# Side-chain replacements in a nanobody against an anti-sigma B factor antagonist

The starting design is a 113-residue nanobody (VHH), modelled against a largely helical surface of the anti-sigma B factor antagonist from Quadrisphaera sp. DSM 44207.

Target sequence, possibly a single domain of the protein: MQSHRVGDRTVLRVTGELDVATAPHLDAAAHDALSTGCPLVVDLSTCTFLDSTGARAVGLVARAGARAGAAVALVCPPSARIPRRVVDHVGLAVVVPVVDTLDEALRA

Starting nanobody: QVQLQESGGGLVQAGGSLRLSCAASGNTSDIFVMGWYRQAPGKEREFVAAITTGGGTAYADSVKGRFTISRDNAKNTVYLQMNSLKPEDTAVYYCASDFGEYWGQGTQVTVSS

Backbone model:
């Protein structure tokens, strides 16, 4: 899990797995980022594994953003095949814009 | 803390319609999204449709144009209107809150040819 700023946004990049063992780290990092009031990007471009627990954690970050009045976007390119399939299968697009690239997320 | 109860399943001929209901009770004020998932015998559970408290909706490609999700906020109830049913829609349908934080017990839908 890496956090950095790009312009007015915080980018949380997930590398490796997002599952029951790692989802708490995403939750903590997202709450820290949202406390500043800045828009947030969750970047799954280097994520290699996502299960339903990890996908739910992303959905709850979107909920936290909505409650804080902060925009949240999800980067999940088609080339991240396993995470993208799960994102689509759980219906995450209902709560968070899903885009293919970080540049798209930053333009939103 | 949240209980979800599905109803409305049953046996229907291909081309027919069913309406599923999911009533939420308990600590419902924190629910962000309600969704329908289904599991056919021998297959993994899959997403069908979801609706947010703000009314945004999403559908699996296999059901777009045939299924409609809606909600009644006064009753804390979400509906799935299923039209033009096909044998491949046969499954146990589950209601879930917040992407699977809470699950209902499921209701069987069987579509005969």
């Amino acid at each position: 899990m890496q956090s950095h700023r790009v312009g007015d946004r915080t980018v949380l990049r997930v590398t490796g797995e997002l599952d029951v063992a790692t989802a708490p780290h995403l939750d903590a990092a997202a709450h820290d980022a949202l406390s500043t009031g800045c828009p947030l990007v969750v970047d799954l471009s280097t994520c290699t594994f996502l299960d339903s627990t990890g996908a739910r954690a992303v959905g709850l970050v979107a909920r936290a953003g909505a409650r804080a009045g902060a925009a949240v976007a999800l980067v999940c390119p088609p080339s991240a095949r396993i995470p993208r399939r799960v994102v689509d299968h759980v219906g995450l697009a209902v709560v968070v814009p899903v885009v293919d690239t970080l540049d798209e997320a930053l333009r939103a | 803390q949240v209980q979800l109860q599905e109803s409305g399943g049953g046996l229907v001929q291909a081309g027919g319609s069913l309406r599923l209901s999911c009533a939420a009770s308990g600590n419902t004020s924190d629910i962000f999204v309600m969704g329908w998932y289904r599991q056919a015998p021998g297959k993994e559970r899959e997403f069908v449709a979801a609706i947010t408290t703000g009314g945004g909706t999403a559908y699996a490609d296999s059901v777009k144009g045939r299924f409609t999700i809606s909600r009644d906020n006064a009753k804390n109830t979400v509906y799935l209107q299923m039209n033009s049913l096909k044998p491949e829609d046969t499954a146990v349908y589950y209601c879930a809150s917040d992407f699977g934080e809470y699950w209902g017990q499921g209701t069987q839908v069987t579509v005969s040819s």

Numbering runs sequentially along each chain and follows no antibody convention. All structures and binding outcomes here come from computation, not experiment.

The nanobody gathers V33, A50, T52 and A58 around target V94. Its CDR3 residue F99 lies against target G59, L92, V94 and V95, while E101 meets target R56. In CDR1, F32 touches target R63 and V95, and D30 makes a backbone hydrogen bond to R63. From the framework, Y37 hydrogen-bonds to the backbone of target V90, and F47 covers target H89, V90 and G91.

Each variant is made from, and compared with, the best design so far, called the reference. All replacements are in the nanobody.

## D30E

In CDR1, D30 bonds through its backbone to target R63. Lengthening it to glutamate is predicted to leave binding about the same, so D30 stays. E30 forms a salt bridge with target R67 in place of that bond, apparently an even trade.

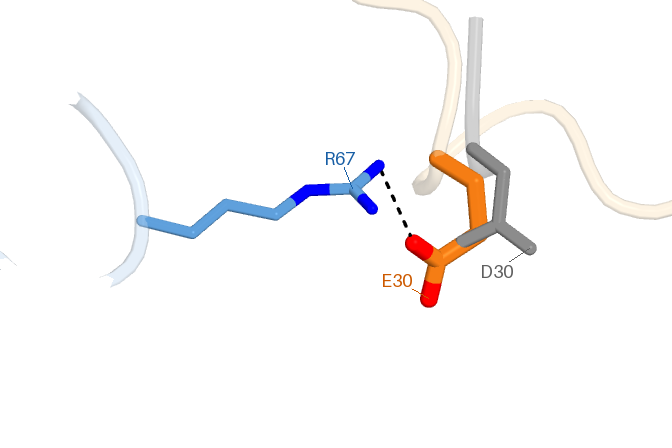
D30E beside target R67, with the old side chain in gray, the new one in orange and the target in blue. Dashes in these pictures mark polar contacts in a single prediction; the text counts only contacts that most of the models share.

## V33R+D98E

V33 in CDR1 rests on target V94, and D98 in CDR3 grazes target R56. Together the replacements are predicted to weaken binding greatly, and both are dropped. The nanobody can no longer be placed reliably. A long, charged residue beside nonpolar V94 is a plausible cause, but neither change is tested alone.

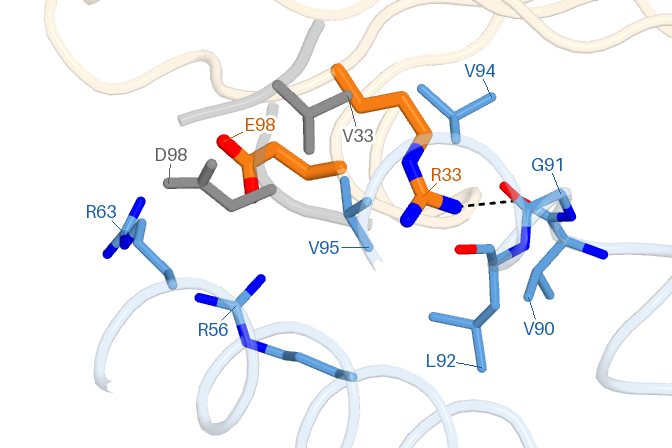
V33R+D98E with target R56, R63, V90, L92, V94 and V95.

## A58T

A58 in CDR2 touches target V94. Threonine makes little difference to predicted binding and is not adopted. It keeps the same contact, suggesting room here for a somewhat larger, more polar side chain.

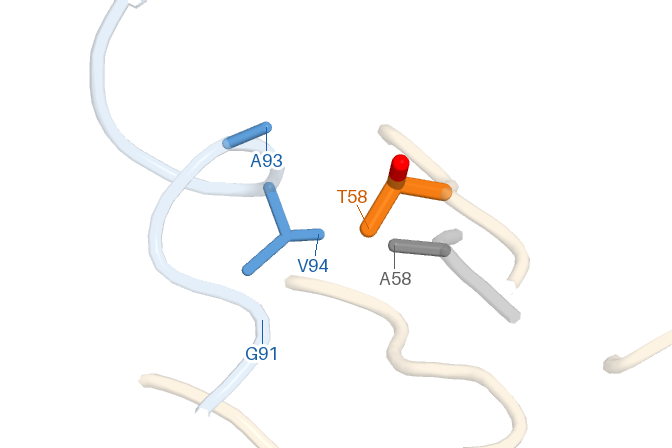
A58T near target G91, A93 and V94.

## F99V

The ring of F99 in CDR3 spans target G59, L92, V94 and V95. Valine is predicted to impair binding severely, and F99 is retained. No dependable arrangement of the complex emerges, probably because valine is too short to cover this hydrophobic patch.

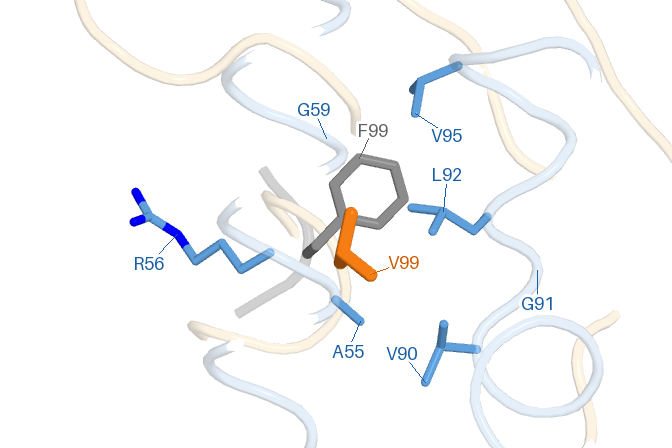
F99V among target A55, R56, G59, V90, G91, L92 and V95.

## E101Q

E101 in CDR3 lies against target R56. Its amide counterpart is predicted to strengthen binding, and this variant becomes the reference. Q101 keeps the contact and adds a hydrogen bond to R56. Glutamate forms no salt bridge there in the model, so it may pay the cost of partly burying a charge for little return.

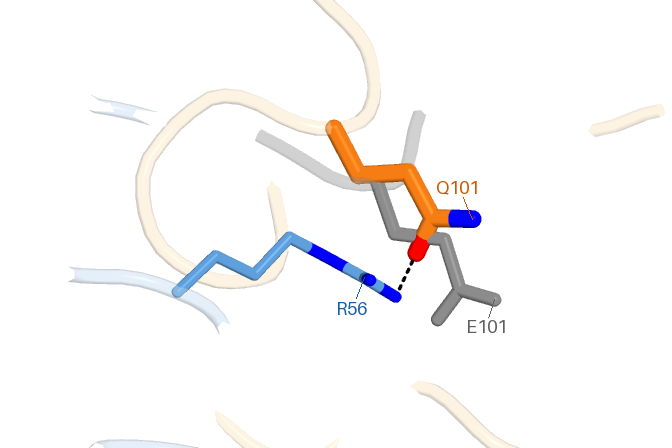
E101Q next to target R56.

## F32Q

In the new reference, F32 of CDR1 contacts target G59, R63 and V95. With glutamine, binding is predicted to weaken sharply, and the reference stands. Q32 touches target L60 instead, and its polar amide is probably a poor match for this helical surface.

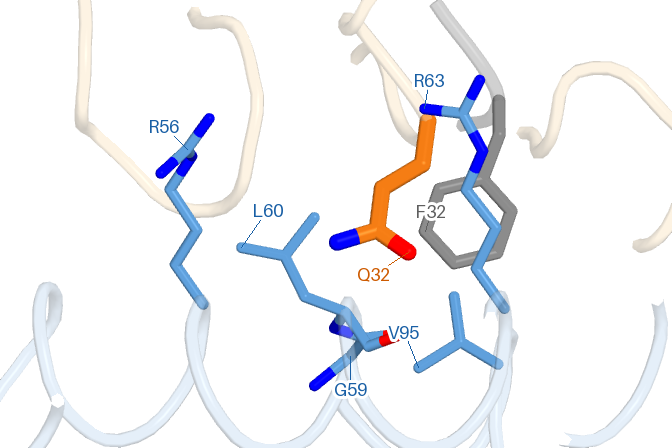
F32Q with target R56, G59, L60, R63 and V95.

## F32K

Lysine next replaces the same ring beside target G59, R63 and V95. It is predicted to impair binding greatly and is discarded. The binding geometry is uncertain, though a positive charge close to target R63 would plausibly be unfavorable.

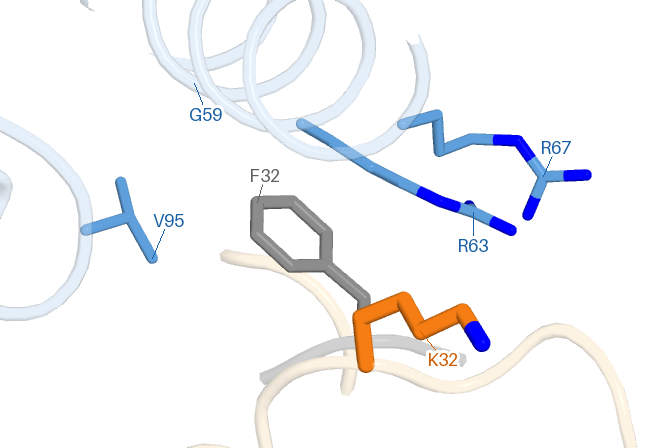
F32K with target G59, R63, R67 and V95.

## A58E+Q101M

A58 touches target V94, while Q101 hydrogen-bonds to target R56. Predicted binding is essentially unchanged by the pair, which is not carried forward. E58 reaches target A93 as well as V94, and M101 lies along R56 without the hydrogen bond. A gain may offset a loss, or an uncharged residue at 101 may be enough.

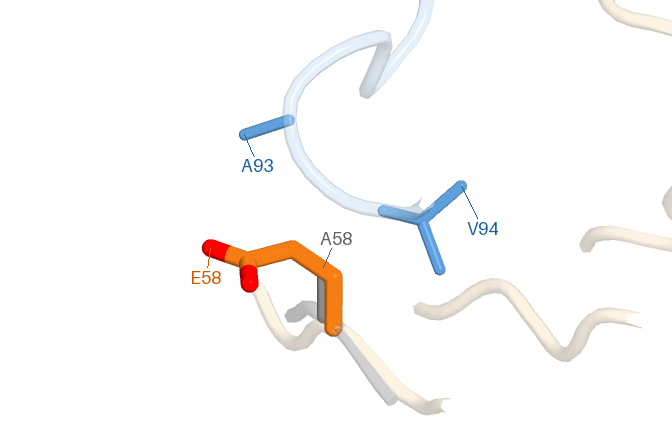
A58E beside target A93 and V94.

## G56R+A58D

Both positions are in CDR2, where G56 skims target V94 and A58 rests against it. This combination is predicted to improve binding, and both replacements join E101Q in the reference. Nanobody R56 still only brushes V94, and D58 keeps alanine's contact. The contacts therefore do not explain the gain, and neither replacement can be credited alone.

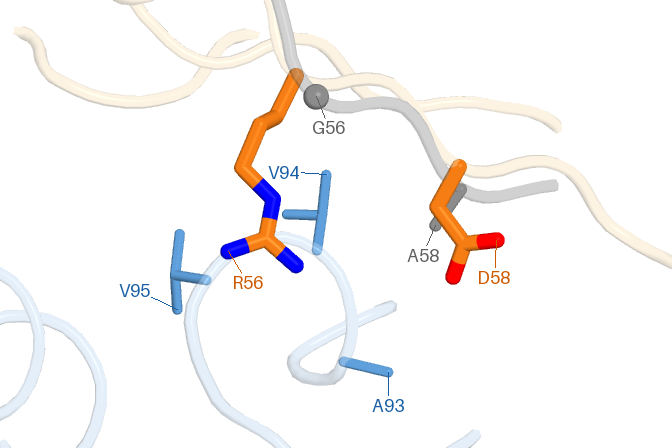
G56R+A58D near target A93, V94 and V95.

## F99W

F99 now sits among target V90, G91, L92, V94 and V95. Enlarging it to tryptophan is predicted to weaken binding substantially, so phenylalanine remains. W99 keeps L92 and V95 but exchanges the others for target R56 and G59, while nanobody F32 loses target G59 and L60. The larger ring seems to shift and disturb its neighbor.

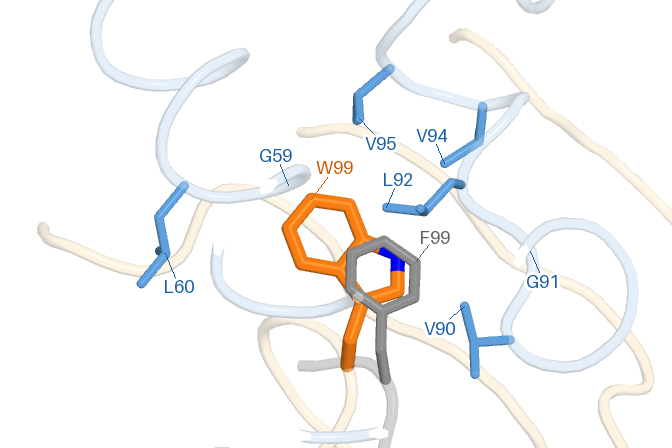
F99W among target G59, L60, V90, G91, L92, V94 and V95.

## Q101E

This replacement restores glutamate where Q101 hydrogen-bonds to target R56. The reversal is predicted to impair binding, and Q101 is kept. E101 still touches the arginine but lacks the bond, and nanobody F32 loses target L60. The preference for the amide thus holds with the altered CDR2 too.

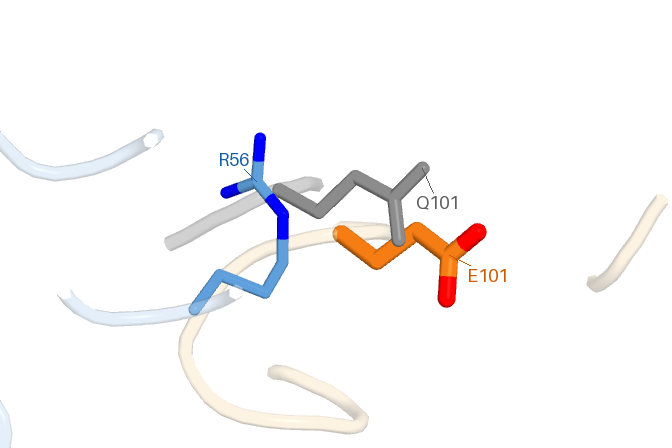
Q101E next to target R56.

## F32Y+F99Y

F32 contacts target G59, L60, R63 and V95, and F99 occupies the patch around target L92. Adding a hydroxyl to each ring is predicted to weaken binding greatly, and the pair is rejected. The complex is too uncertain for contacts to be assigned. Burying an unpartnered hydroxyl could be costly at either site.

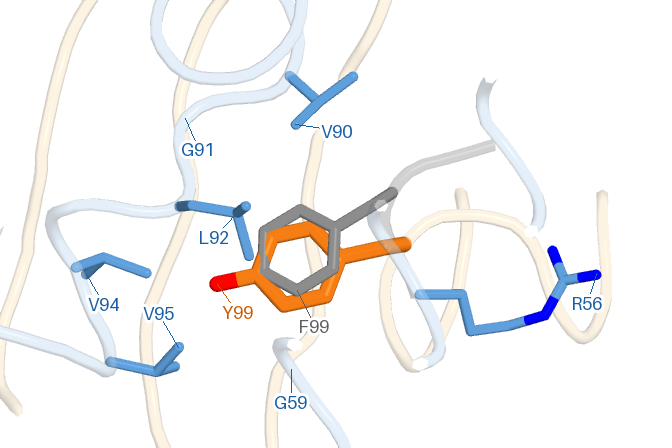
F99Y with target R56, G59, V90, G91, L92, V94 and V95.

## A50I

The methyl group of A50 in CDR2 meets target V94. Isoleucine is predicted to impair binding, so alanine stays. I50 still touches V94 and nanobody R56 settles against it too, but the backbone bond from D30 to target R63 disappears. The extra bulk may nudge the nanobody out of position.

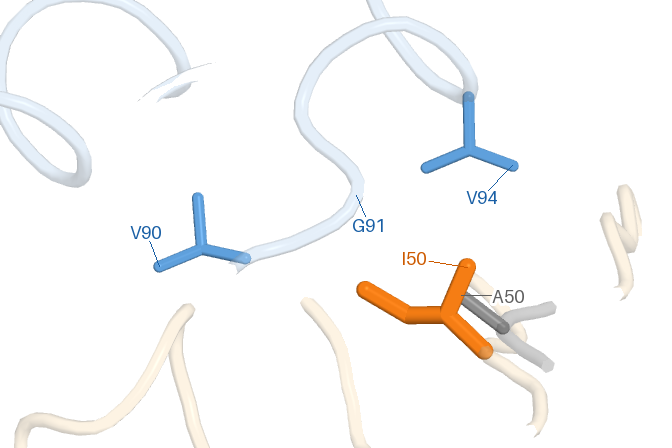
A50I near target V90, G91 and V94.

## V33I

In the reference, V33 makes only marginal contact with target V94 and V95. Binding is predicted to weaken markedly with isoleucine, which is not retained. I33 presses more closely on V94, while nanobody T52 loses its contact there. The residues around V94 may be competing for limited space.

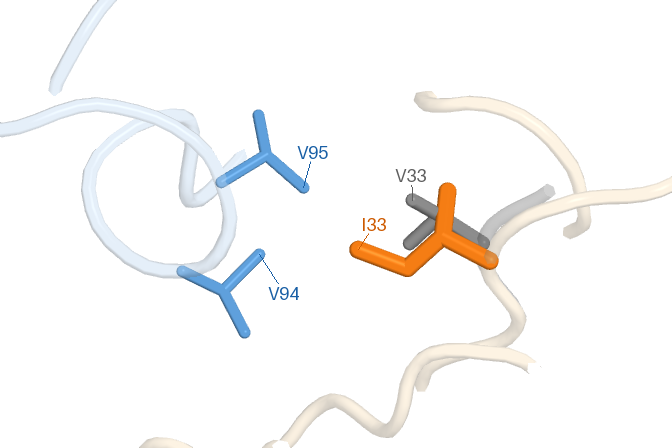
V33I beside target V94 and V95.

## D58E

D58 in CDR2 lies against target V94. The longer acid is predicted to bind about equally well, leaving D58 in place. E58 adds a contact with target A93 to no evident benefit, again suggesting a tolerant position.

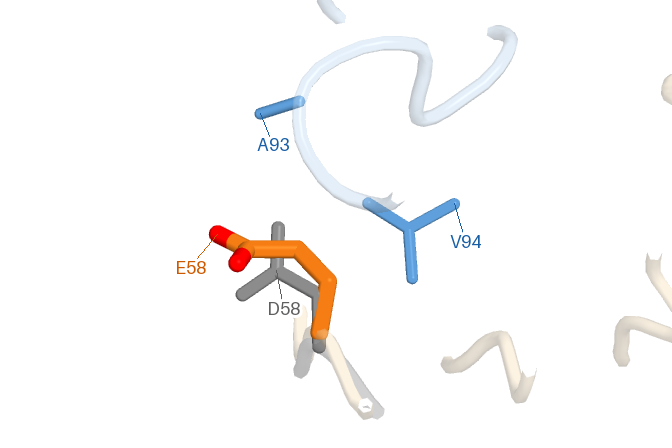
D58E beside target A93 and V94.

## F32I

The F32 ring covers target G59, L60, R63 and V95. Isoleucine is predicted to strengthen binding greatly, and it enters the reference. I32 keeps all but V95. Nanobody F99 gains target A55 and R56, and the D30 backbone bond moves from target R63 to target R56. A compact side chain that remains nonpolar, unlike glutamine or lysine, may let CDR1 and CDR3 settle better against the helix.

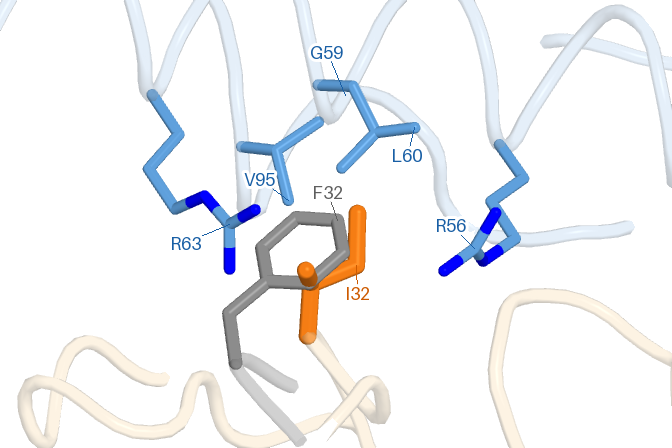
F32I with target R56, G59, L60, R63 and V95.

## A50Y

Tyrosine replaces the small A50, which touches target V94. The change is predicted to impair binding severely and is set aside. Although no trustworthy placement results, crowding near V94 would fit both this outcome and the milder loss with isoleucine.

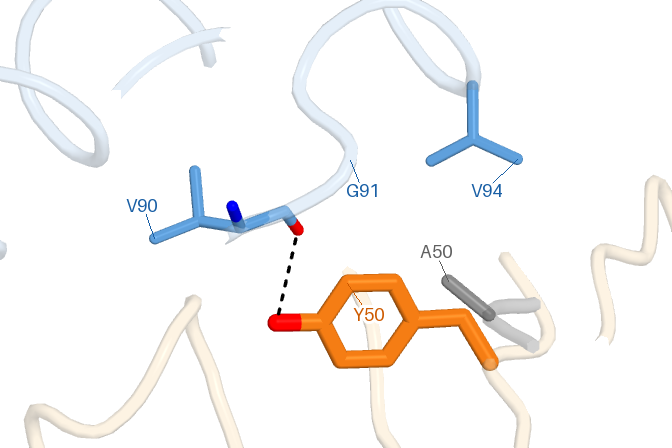
A50Y near target V90, G91 and V94.

## V33Y+T57R

V33 in CDR1 and T57 in CDR2 each make glancing contact with target V94. The double replacement is predicted to weaken binding greatly, and neither part is kept. The nanobody's position is unresolved. Excess bulk at 33 would agree with V33I, but R57 may also contribute.

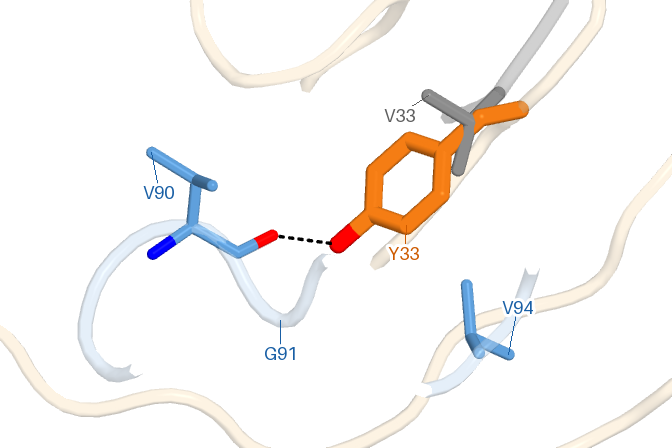
V33Y near target V90, G91 and V94.

## G100H

G100 in CDR3 lies just within reach of target S52. Histidine is predicted to impair binding heavily, so glycine is retained. H100 meets target H89 and V90, while the framework loses Y37's packing against V90, F47's contact with target G91, and a salt bridge from E44 to target R85. The added side chain appears to wedge the framework away.

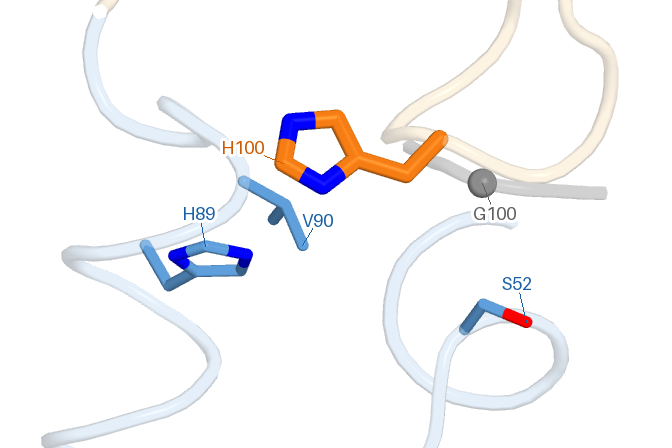
G100H with target S52, H89 and V90.

## F32I+G56R+A58D+E101Q

The best design overall carries these four replacements, which together are predicted to improve binding greatly over the start. Its interface is modelled with confidence.

Final nanobody: QVQLQESGGGLVQAGGSLRLSCAASGNTSDIIVMGWYRQAPGKEREFVAAITTGGRTDYADSVKGRFTISRDNAKNTVYLQMNSLKPEDTAVYYCASDFGQYWGQGTQVTVSS

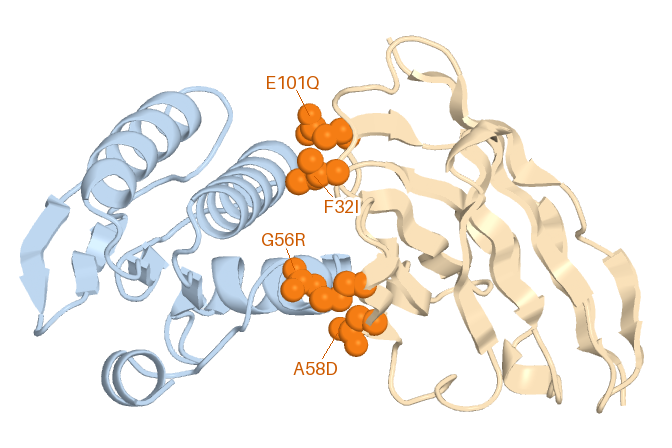
The whole final complex, with the target in pale blue, the nanobody in pale orange and the side chains of F32I+G56R+A58D+E101Q as orange spheres.

For this target, the predictions favor a closely fitted hydrophobic center. Position 99 suits phenylalanine, which spans target A55, R56, V90, G91, L92, V94 and V95 and fares far better than valine or tryptophan. Position 32 suits the compact, nonpolar isoleucine against target G59, L60 and R63. Glutamine and lysine are best avoided there, as is tyrosine at both positions together.

Polar contacts surround this center. Target R56 forms a salt bridge with nanobody D98 and a hydrogen bond with the D30 backbone. Neutral glutamine is favored over glutamate at 101, where it finally rests on target R56 and hydrogen-bonds to target S52 and T53. Framework Y37, E44 and F47 engage target V90, R85 and G91 respectively, and glycine at 100 appears to leave them room.

Around target V94, the predictions favor keeping nanobody V33 and A50 small, alongside T52, since every variant that enlarges either is expected to weaken binding. Position 58 is more permissive, and its aspartate is favored as a pair with nanobody R56, which bonds to the V94 backbone in the final model. The main thing to avoid is added bulk at nanobody positions 33, 50, 99 and 100, where a new contact can come at the expense of existing ones.